# Reading an antibody interface on LRRC57

A glutamate in a loop of leucine-rich repeat-containing protein 57 (LRRC57) sits among an arginine, a lysine, a tryptophan and another glutamate, all supplied by the starting antibody Fv. Every structure and binding outcome here is computed, not measured.

Target: MMKSLSLNSNKISSLPDEIGSFLQAWAHYATWMFWTLSKNHIQAVPPEVASLQAIEINLNQNQISAVSPEVSRCPRLKVLRLQENCLELPSIPVSILTDSQVSLLSLEGNLFEVKNVRDMEGYDKYMERFTATKKKFI

Starting design: VH: QVQLVQSGAEVKKPGSSVKVSCKASGYTSTYHRIHWVRQAPGQGLEWIGWIIPGFDFTEYNEKFKGKATITADESTNTAYMELSSLRSEDTAVYYCARLPYGSESSYWGQGTLVTVSS VL: DIQMTQSPSTLSASVGDRVTITCRSSQSIPSRRAKKVFEWYQQKPGKAPKLLIYKASSLGSGVPARFSGSGSGTEFTLTISSLQPDDFATYYCFQLYSSPKTFGQGTKVEVK

Co-folded model of the target and the binder:
């Protein structure tokens, strides 16, 4: 039942246009649990990502400047990897911390020190989810 | 092809305000940062701030907080910068720009001269 | 705040000369991050800046191969291997790594 889609190391440059068209053509993959889109040229995480049933989305090593607040509405998303992108703290929506199911948000290698995420609203709520997920693997 | 076209030159009196526009054409996504940069006569370039229009995320140079307000209208693909309480030292050319962030191109508006004179 | 200091402020040169402009940052810009957010611009009077170098060392679109960039940490350089008539202009380094984003004060390259 675990299904994964890997599109890493491709020439994807515009996630809003490409992921939308991709989902329409490949509706079967919208239910896939693991998405790997790393090492592309994606510049933003658009609101359409909220319609994915993914548990993990790996967007490491792109050019992402912003993440849509609608990501907090992803029904199953637990792991969002955004390492080595072009994010700044104001372009990370607080709703991922306060209102989402995300229990692992990886942000290393962006345009801020990761420790500064501790000062964002909802950090304690996020850490509760992170800590609870770690206990499940004991 | 992204092109940024700015509003025309403005002559203003001290104490008034001005709103400069930056219309994107060839624009297929509202998720790019639009930066504002100024250049006083004979001077270098100075960063003011940026907006991501689709999400209304902004960041300001602390020097310009309270002076500049950056906004956007997605329906017209236009970013705006308003300058308040104008003084003579606000006289400058103001540019909007999309900067590369790892891509090979930047796009700059033609500049808008704002002149503040008594 | 990261201050960017260019040297020289003014440079007189002839067509064919090798020109080197240095930009020093007041704080280190790690190599991995400079490869996203360190840029060089050319500006001519009355015109908007034009991108020359992005990612500290990559040529912008349509930029001639005589331009090159290098550096990391606190020191970055722009080199013009053989100056052409079109290259008389003012050059700016720019960092997008840390707020406020800052330009160098500029280097004017003028005819000898």
């Amino acid at each position: 039942m675990m299904k994964s889609l890997s599109l890493n190391s491709n020439k994807i440059s515009s996630l809003p246009d490409e992921i939308g068209s991709f989902l329409q053509a490949w509706a079967h993959y919208a239910t896939w649990m693991f998405w790997t889109l790393s090492k592309n040229h994606i510049q933003a995480v658009p609101p359409e990502v909220a319609s994915l049933q993914a548990i993990e989305i790996n967007l490491n090593q792109n050019q992402i400047s912003a993440v849509s607040p609608e990501v907090s509405r992803c029904p199953r998303l637990k792991v969002l990897r955004l390492q080595e992108n072009c994010l700044e703290l104001p372009s990370i929506p607080v709703s991922i911390l306060t209102d989402s199911q995300v229990s692992l948000l990886s942000l290393e290698g962006n345009l801020f020190e990761v420790k500064n995420v501790r000062d964002m609203e909802g950090y304690d709520k996020y850490m509760e989810r992170f800590t609870a997920t770690k206990k499940k693997f004991i | 092809q992204v092109q940024l076209v700015q509003s025309g030159a403005e002559v203003k009196k001290p104490g008034s305000s001005v709103k400069v526009s930056c219309k994107a054409s060839g624009y297929t996504s509202t998720y790019h940062r639009i930066h504002w940069v100024r250049q006083a006569p004979g001077q270098g370039l100075e960063w003011i701030g940026w907006i991501i229009p689709g999400f209304d995320f902004t960041e300001y140079n602390e020097k310009f907080k309270g002076k500049a307000t950056i906004t956007a209208d997605e329906s017209t693909n236009t970013a705006y910068m308003e300058l308040s309480s104008l003084r003579s030292e606000d006289t400058a050319v103001y540019y909007c720009a999309r900067l590369p962030y790892g891509s090979e191109s930047s796009y700059w508006g033609q500049g808008t001269l704002v002149t503040v004179s008594s | 705040d990261i201050q960017m200091t260019q040297s020289p402020s003014t440079l007189s040169a002839s067509v064919g000369d090798r020109v080197t402009i240095t930009c020093r940052s007041s704080q280190s810009i790690p190599s991995r991050r400079a490869k996203k957010v360190f840029e060089w611009y050319q500006q001519k009077p009355g015109k908007a800046p034009k991108l020359l170098i992005y990612k500290a060392s990559s040529l912008g679109s349509g930029v001639p191969a005589r331009f090159s960039g290098s550096g990391s940490g606190t020191e970055f350089t722009l080199t013009i291997s053989s100056l052409q008539p079109d290259d008389f202009a003012t050059y700016y380094c720019f960092q997008l790594y840390s707020s406020p984003k800052t330009f160098g004060q500029g280097t004017k390259v003028e005819v000898k």

Antibody residues are marked heavy or light and numbered sequentially along each chain. Each candidate is made from, and compared with, the parent: the best design so far.

## The heavy-chain loops

Heavy Y31 rests against target A44, P46 and P47, and heavy I52 against target A66. A colleague expects heavy Y31N + I52V to weaken binding. Do you agree?

Prediction: Yes, binding is much weaker, and no reliable pose emerges. Both side chains shrink, so lost nonpolar surface is a plausible cause.

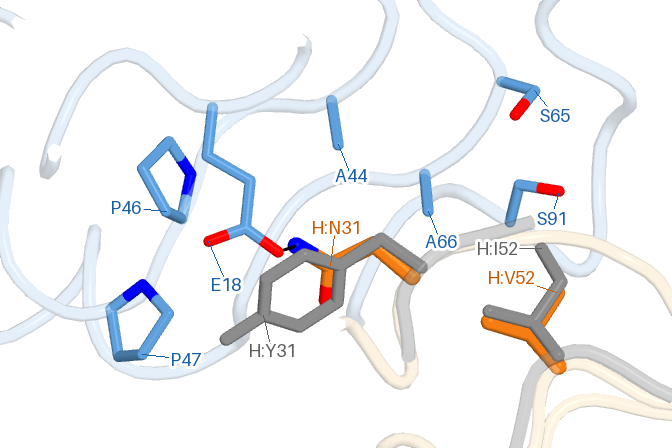
Heavy Y31N + I52V near target A44, P46, P47 and A66, with old side chains gray, new ones orange and target residues blue. In every panel, a dashed line is a polar contact in that particular model; the description keeps to bonds found in a majority of the models.

Heavy F57 covers target P69, P90, S91 and P93, while heavy Y101 meets target C86 and L111. Which binds more tightly, heavy F57Y + Y101L or the parent?

Prediction: The parent, by far. The candidate cannot be placed with confidence. An added hydroxyl may suit the prolines poorly, or leucine may fail to replace a broad ring.

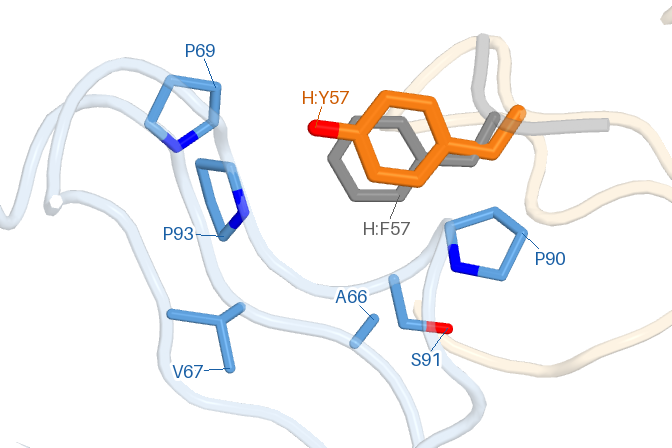
Heavy F57Y near target P69, P90, S91 and P93.

Next to heavy Y101 and its contacts with target C86 and L111, heavy S103 grazes target Q63. Does heavy Y101H + S103R improve binding?

Prediction: No, it is far worse, with no dependable pose. Histidine may be too polar for this patch, or arginine too bulky for the serine's place.

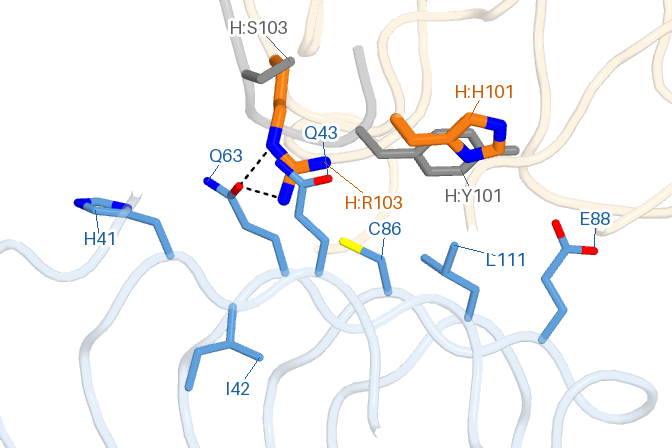
Heavy Y101H + S103R near target Q63, C86, E88 and L111.

## The first light-chain loop

Light R32 forms a salt bridge with target E84. Light K36 hydrogen-bonds to that residue's backbone and lies against target N85 and C86. Is light R32H + K36A a worse binder than the parent?

Prediction: No, it binds about the same, and the parent stays. The histidine only brushes target G109, and the alanine target C86, suggesting that the original contacts bring little net benefit.

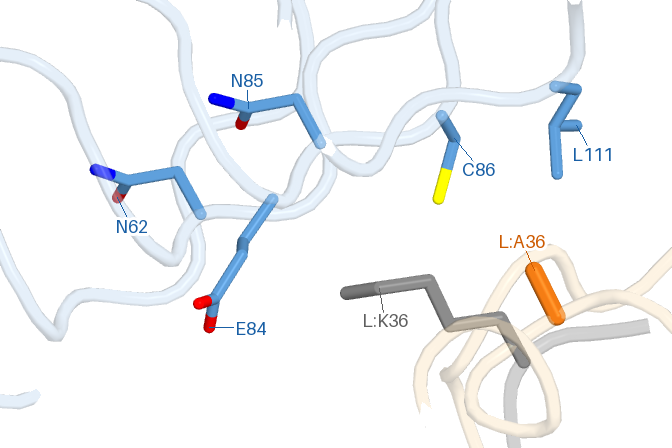
Light K36A near target E84, N85 and C86.

Light V37 touches target L111. What is your verdict on light V37F?

Prediction: Strongly detrimental in this parent, leaving the pose uncertain. Phenylalanine keeps the hydrophobic character but is much larger, so the loop as it stands may not accommodate it.

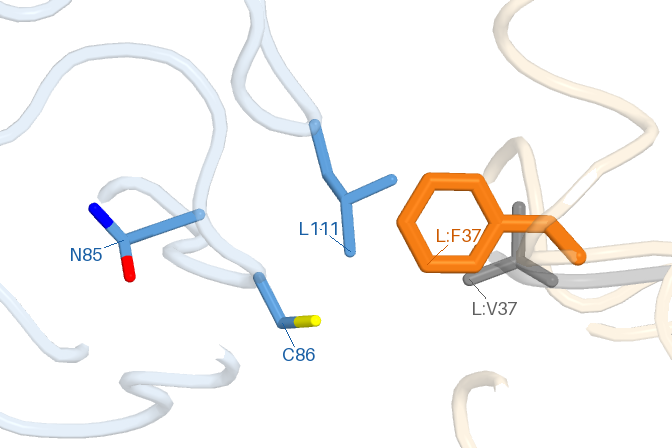
Light V37F near target N85, C86 and L111.

## The centre and its flanks

Heavy R33 forms a salt bridge with target E88 and hydrogen bonds with target S65 and the C86 backbone. Heavy Y101 lies on target C86 and L111. Which way does heavy R33S + Y101M shift affinity?

Prediction: Steeply downward, with no convincing pose. Serine lacks arginine's reach and charge, and methionine lacks tyrosine's ring and hydroxyl; either loss could be responsible.

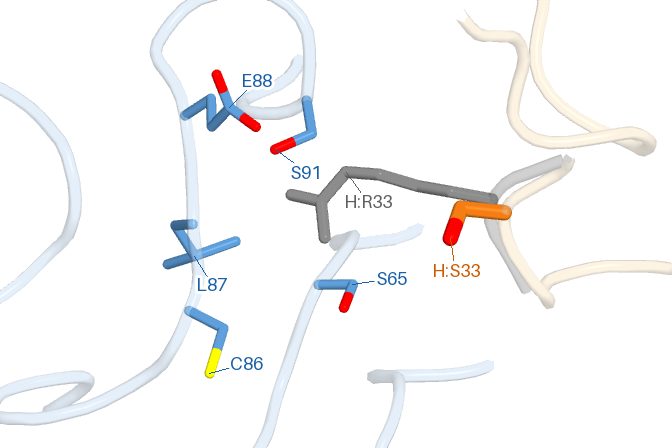
Heavy R33S, laid onto the parent's pose, near target S65, C86 and E88.

Heavy Y31 contacts target A44, P46 and P47, and light R32 pairs with target E84. Is a colleague justified in expecting poorer binding from heavy Y31F + light R32Y?

Prediction: Yes, binding weakens. Phenylalanine keeps the same partners, while light Y32 gives up the salt bridge and skims target G109. Losing that bridge is tolerated in light R32H + K36A, so the missing heavy-chain hydroxyl or the new light-chain ring seems a likelier cause.

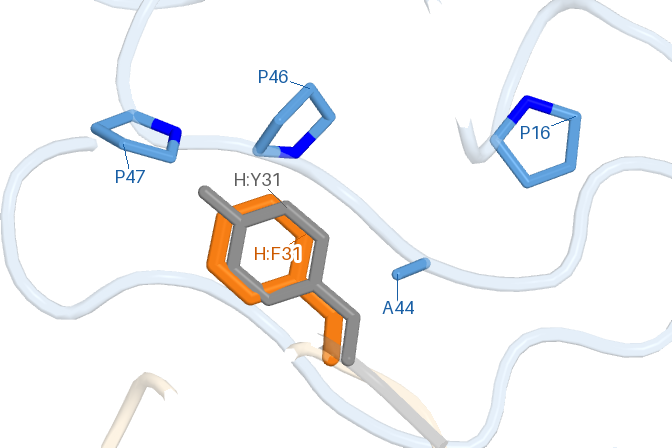
Heavy Y31F near target P16, A44, P46 and P47.

Heavy G102 scarcely reaches target Q63, and light R32 has its salt bridge to target E84. Which holds the target more tightly, heavy G102L + light R32S or the parent?

Prediction: The candidate, which becomes the parent. Heavy L102 settles against target Q63 and C86, while light S32 has no lasting contact. Light K36 trades its backbone hydrogen bond at target E84 for a salt bridge and also reaches target G109 and L111; heavy Y31 loses target P47. Leucine plausibly fills unused space while lysine takes over the charge pairing, though neither mutation is tested alone.

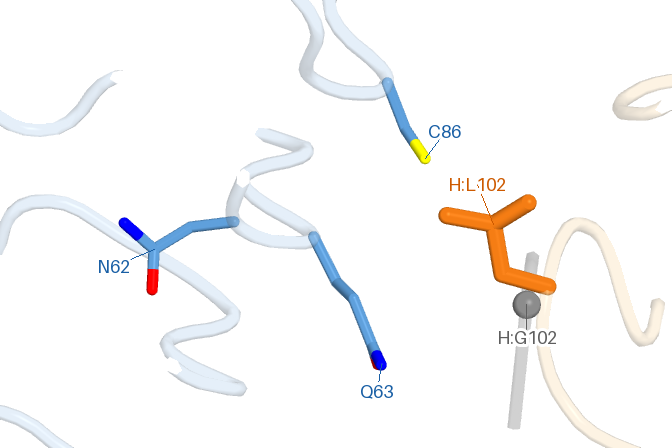
Heavy G102L near target N62, Q63 and C86.

## Around the second heavy-chain loop

Heavy R33 engages target S65, C86 and E88. Heavy E59 leans on target P90, close to the like charge of target E88. Does heavy R33Y + E59P bind better?

Prediction: No, much worse. Tyrosine keeps only target S65, and proline makes no steady contact. The antibody shifts, picking up target S14 and P16 while heavy W50 loses target E88 and P90. Any relief of repulsion apparently cannot offset losing the arginine or constraining the backbone with proline.

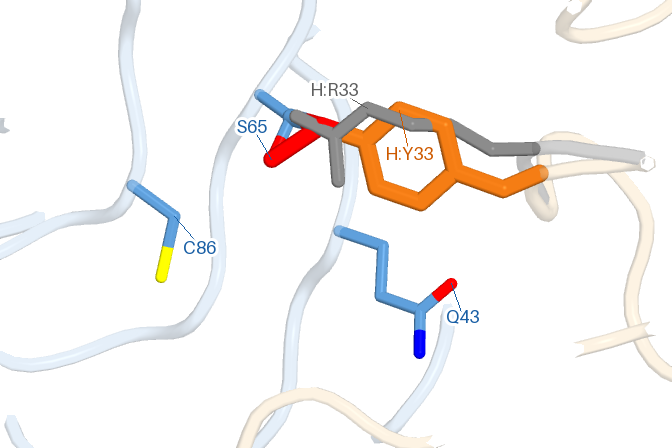
Heavy R33Y near target Q43, S65 and C86, with the parent laid onto the new pose.

Heavy H32 lightly touches target Q43 in this parent, as heavy T58 does target P90. Is binding worse after heavy H32W + T58M?

Prediction: Yes, it is worse. Tryptophan makes fuller contact with target Q43, and methionine still only grazes target P90. However, heavy R33 loses its salt bridge, heavy F57 leaves target P69, and heavy L102 leaves target Q63. The added bulk may unsettle these contacts.

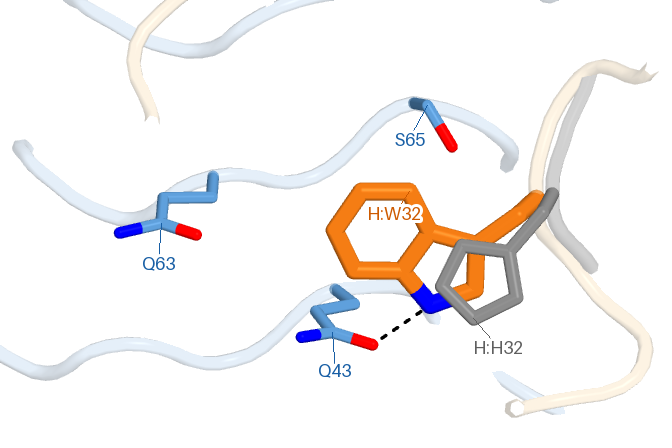
Heavy H32W near target Q43, Q63 and S65.

Heavy W50 lies across target E88 and P90, with heavy T58 at the edge of that proline. How do you judge heavy W50M + T58I?

Prediction: Highly detrimental, with no trustworthy pose. Flexible methionine probably cannot replace the flat indole surface, although isoleucine may contribute to the loss.

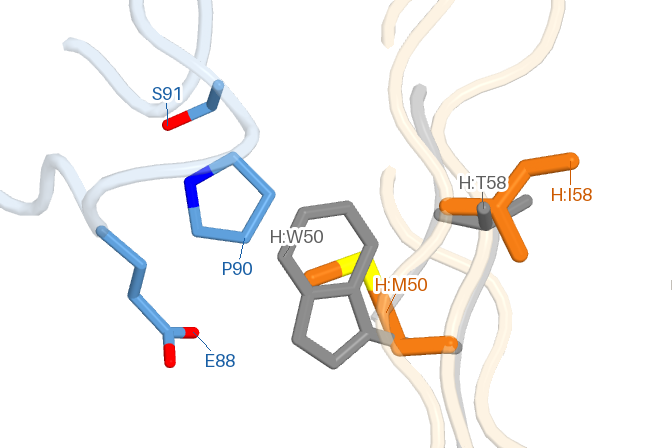
Heavy W50M + T58I, laid onto the parent's pose, near target E88, P90 and S91.

Heavy G54 has no persistent contact with the target. In which direction does heavy G54A move affinity?

Prediction: Upward, and the mutation is carried forward. Alanine makes no steady contact either, so contacts do not explain the gain. It may restrict the loop that presents heavy F55 and F57.

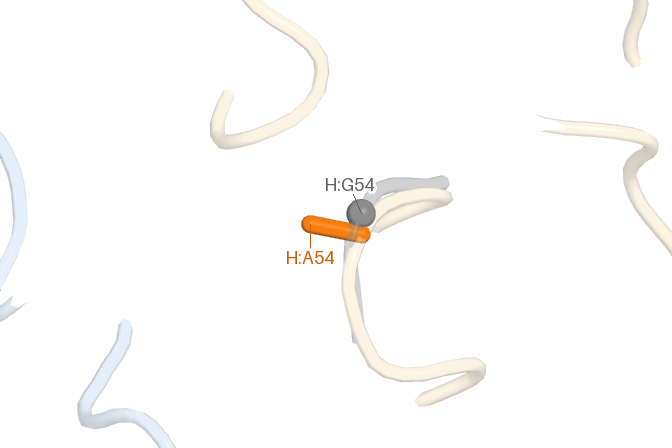
Heavy G54A, with no target residue close enough to be drawn.

## Light-chain contacts and their heavy-chain counterparts

Heavy R33 and light K101 both form salt bridges with target E88. A colleague suspects that heavy R33Y + light K101Y binds more poorly. Is that so?

Prediction: Yes, far more poorly, and the pose is unresolved. Removing both positive partners probably leaves the target's carboxylate uncompensated beside heavy E59.

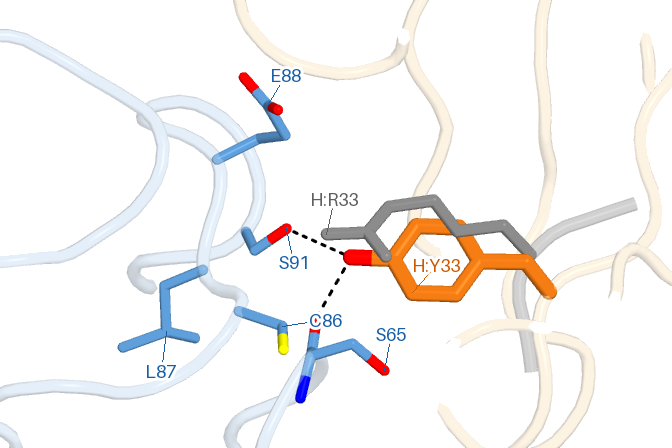
Heavy R33Y near target S65, C86 and E88.

Light A34 makes no stable target contact, and light V37 sits against target L111. Which is the tighter binder, light A34G + V37F or the parent?

Prediction: The candidate, and both mutations are kept. Light F37 rests on target L111. Light S32 and R33 gain contacts with target E84, and heavy W50 gains a hydrogen bond to target E88, while light K36 loses its polar links to target E84, N85 and G109. Since light V37F alone fares badly in the starting design, glycine may let the loop adjust around the ring. The mutations inherited in between could also matter.

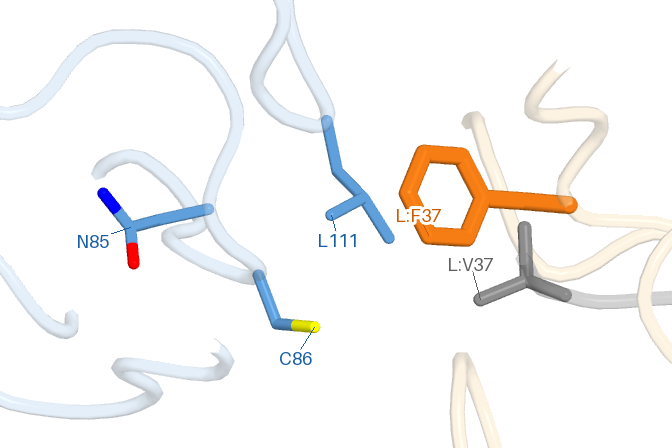
Light V37F near target N85, C86 and L111.

Heavy Y31 now covers target P16, A44 and P46. Light Y97 lies against target L111 and F112 and hydrogen-bonds to the backbone of target E113. Does heavy Y31D + light Y97N bind better?

Prediction: No, far worse, and no credible pose remains. Small polar side chains probably leave both nonpolar patches poorly covered, and aspartate adds a charge that is costly to bury.

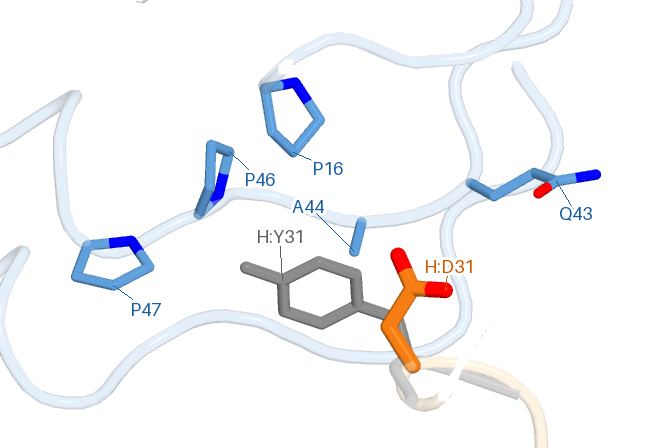
Heavy Y31D, laid onto the parent's pose, near target P16, A44 and P46.

## The whole interface

The best design carries heavy G54A + G102L and light R32S + A34G + V37F, and is predicted to bind far better than the starting design.

Final design: VH: QVQLVQSGAEVKKPGSSVKVSCKASGYTSTYHRIHWVRQAPGQGLEWIGWIIPAFDFTEYNEKFKGKATITADESTNTAYMELSSLRSEDTAVYYCARLPYLSESSYWGQGTLVTVSS VL: DIQMTQSPSTLSASVGDRVTITCRSSQSIPSSRGKKFFEWYQQKPGKAPKLLIYKASSLGSGVPARFSGSGSGTEFTLTISSLQPDDFATYYCFQLYSSPKTFGQGTKVEVK

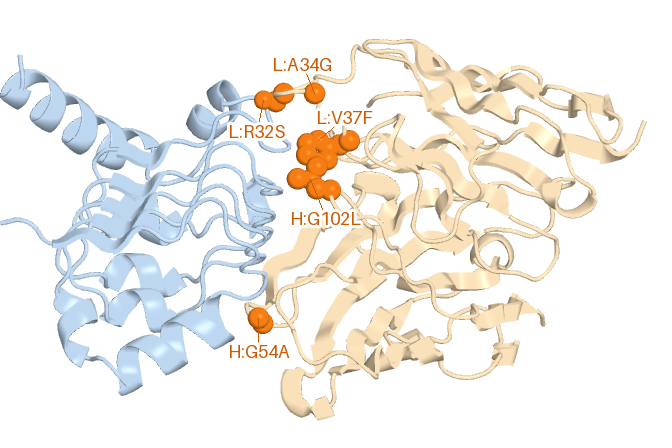
The final complex, with the target pale blue, the antibody pale orange and side chains that differ from the start as orange spheres.

The predictions favor positive partners for target E88, at heavy R33 and light K101, with heavy W50 and Y101 adding rings that hydrogen-bond to it. Around this centre they favor aromatic cover: heavy Y31 on target P16, A44 and P46, heavy F55 and F57 around target P69, and light Y97 on target L111 and F112. This support comes from paired mutations or, for heavy F55, contacts alone, so individual contributions remain uncertain.

They also favor a hydrophobic side chain at heavy 102 against target C86, alanine at heavy 54, and phenylalanine at light 37 when the loop also has glycine at light 34 and serine at light 32. Target E84 appears to accept varied partners. The changes they disfavor are stripping positive charge from around target E88, trading contact rings for smaller or more polar side chains, and adding bulk where a loop may be unable to adjust.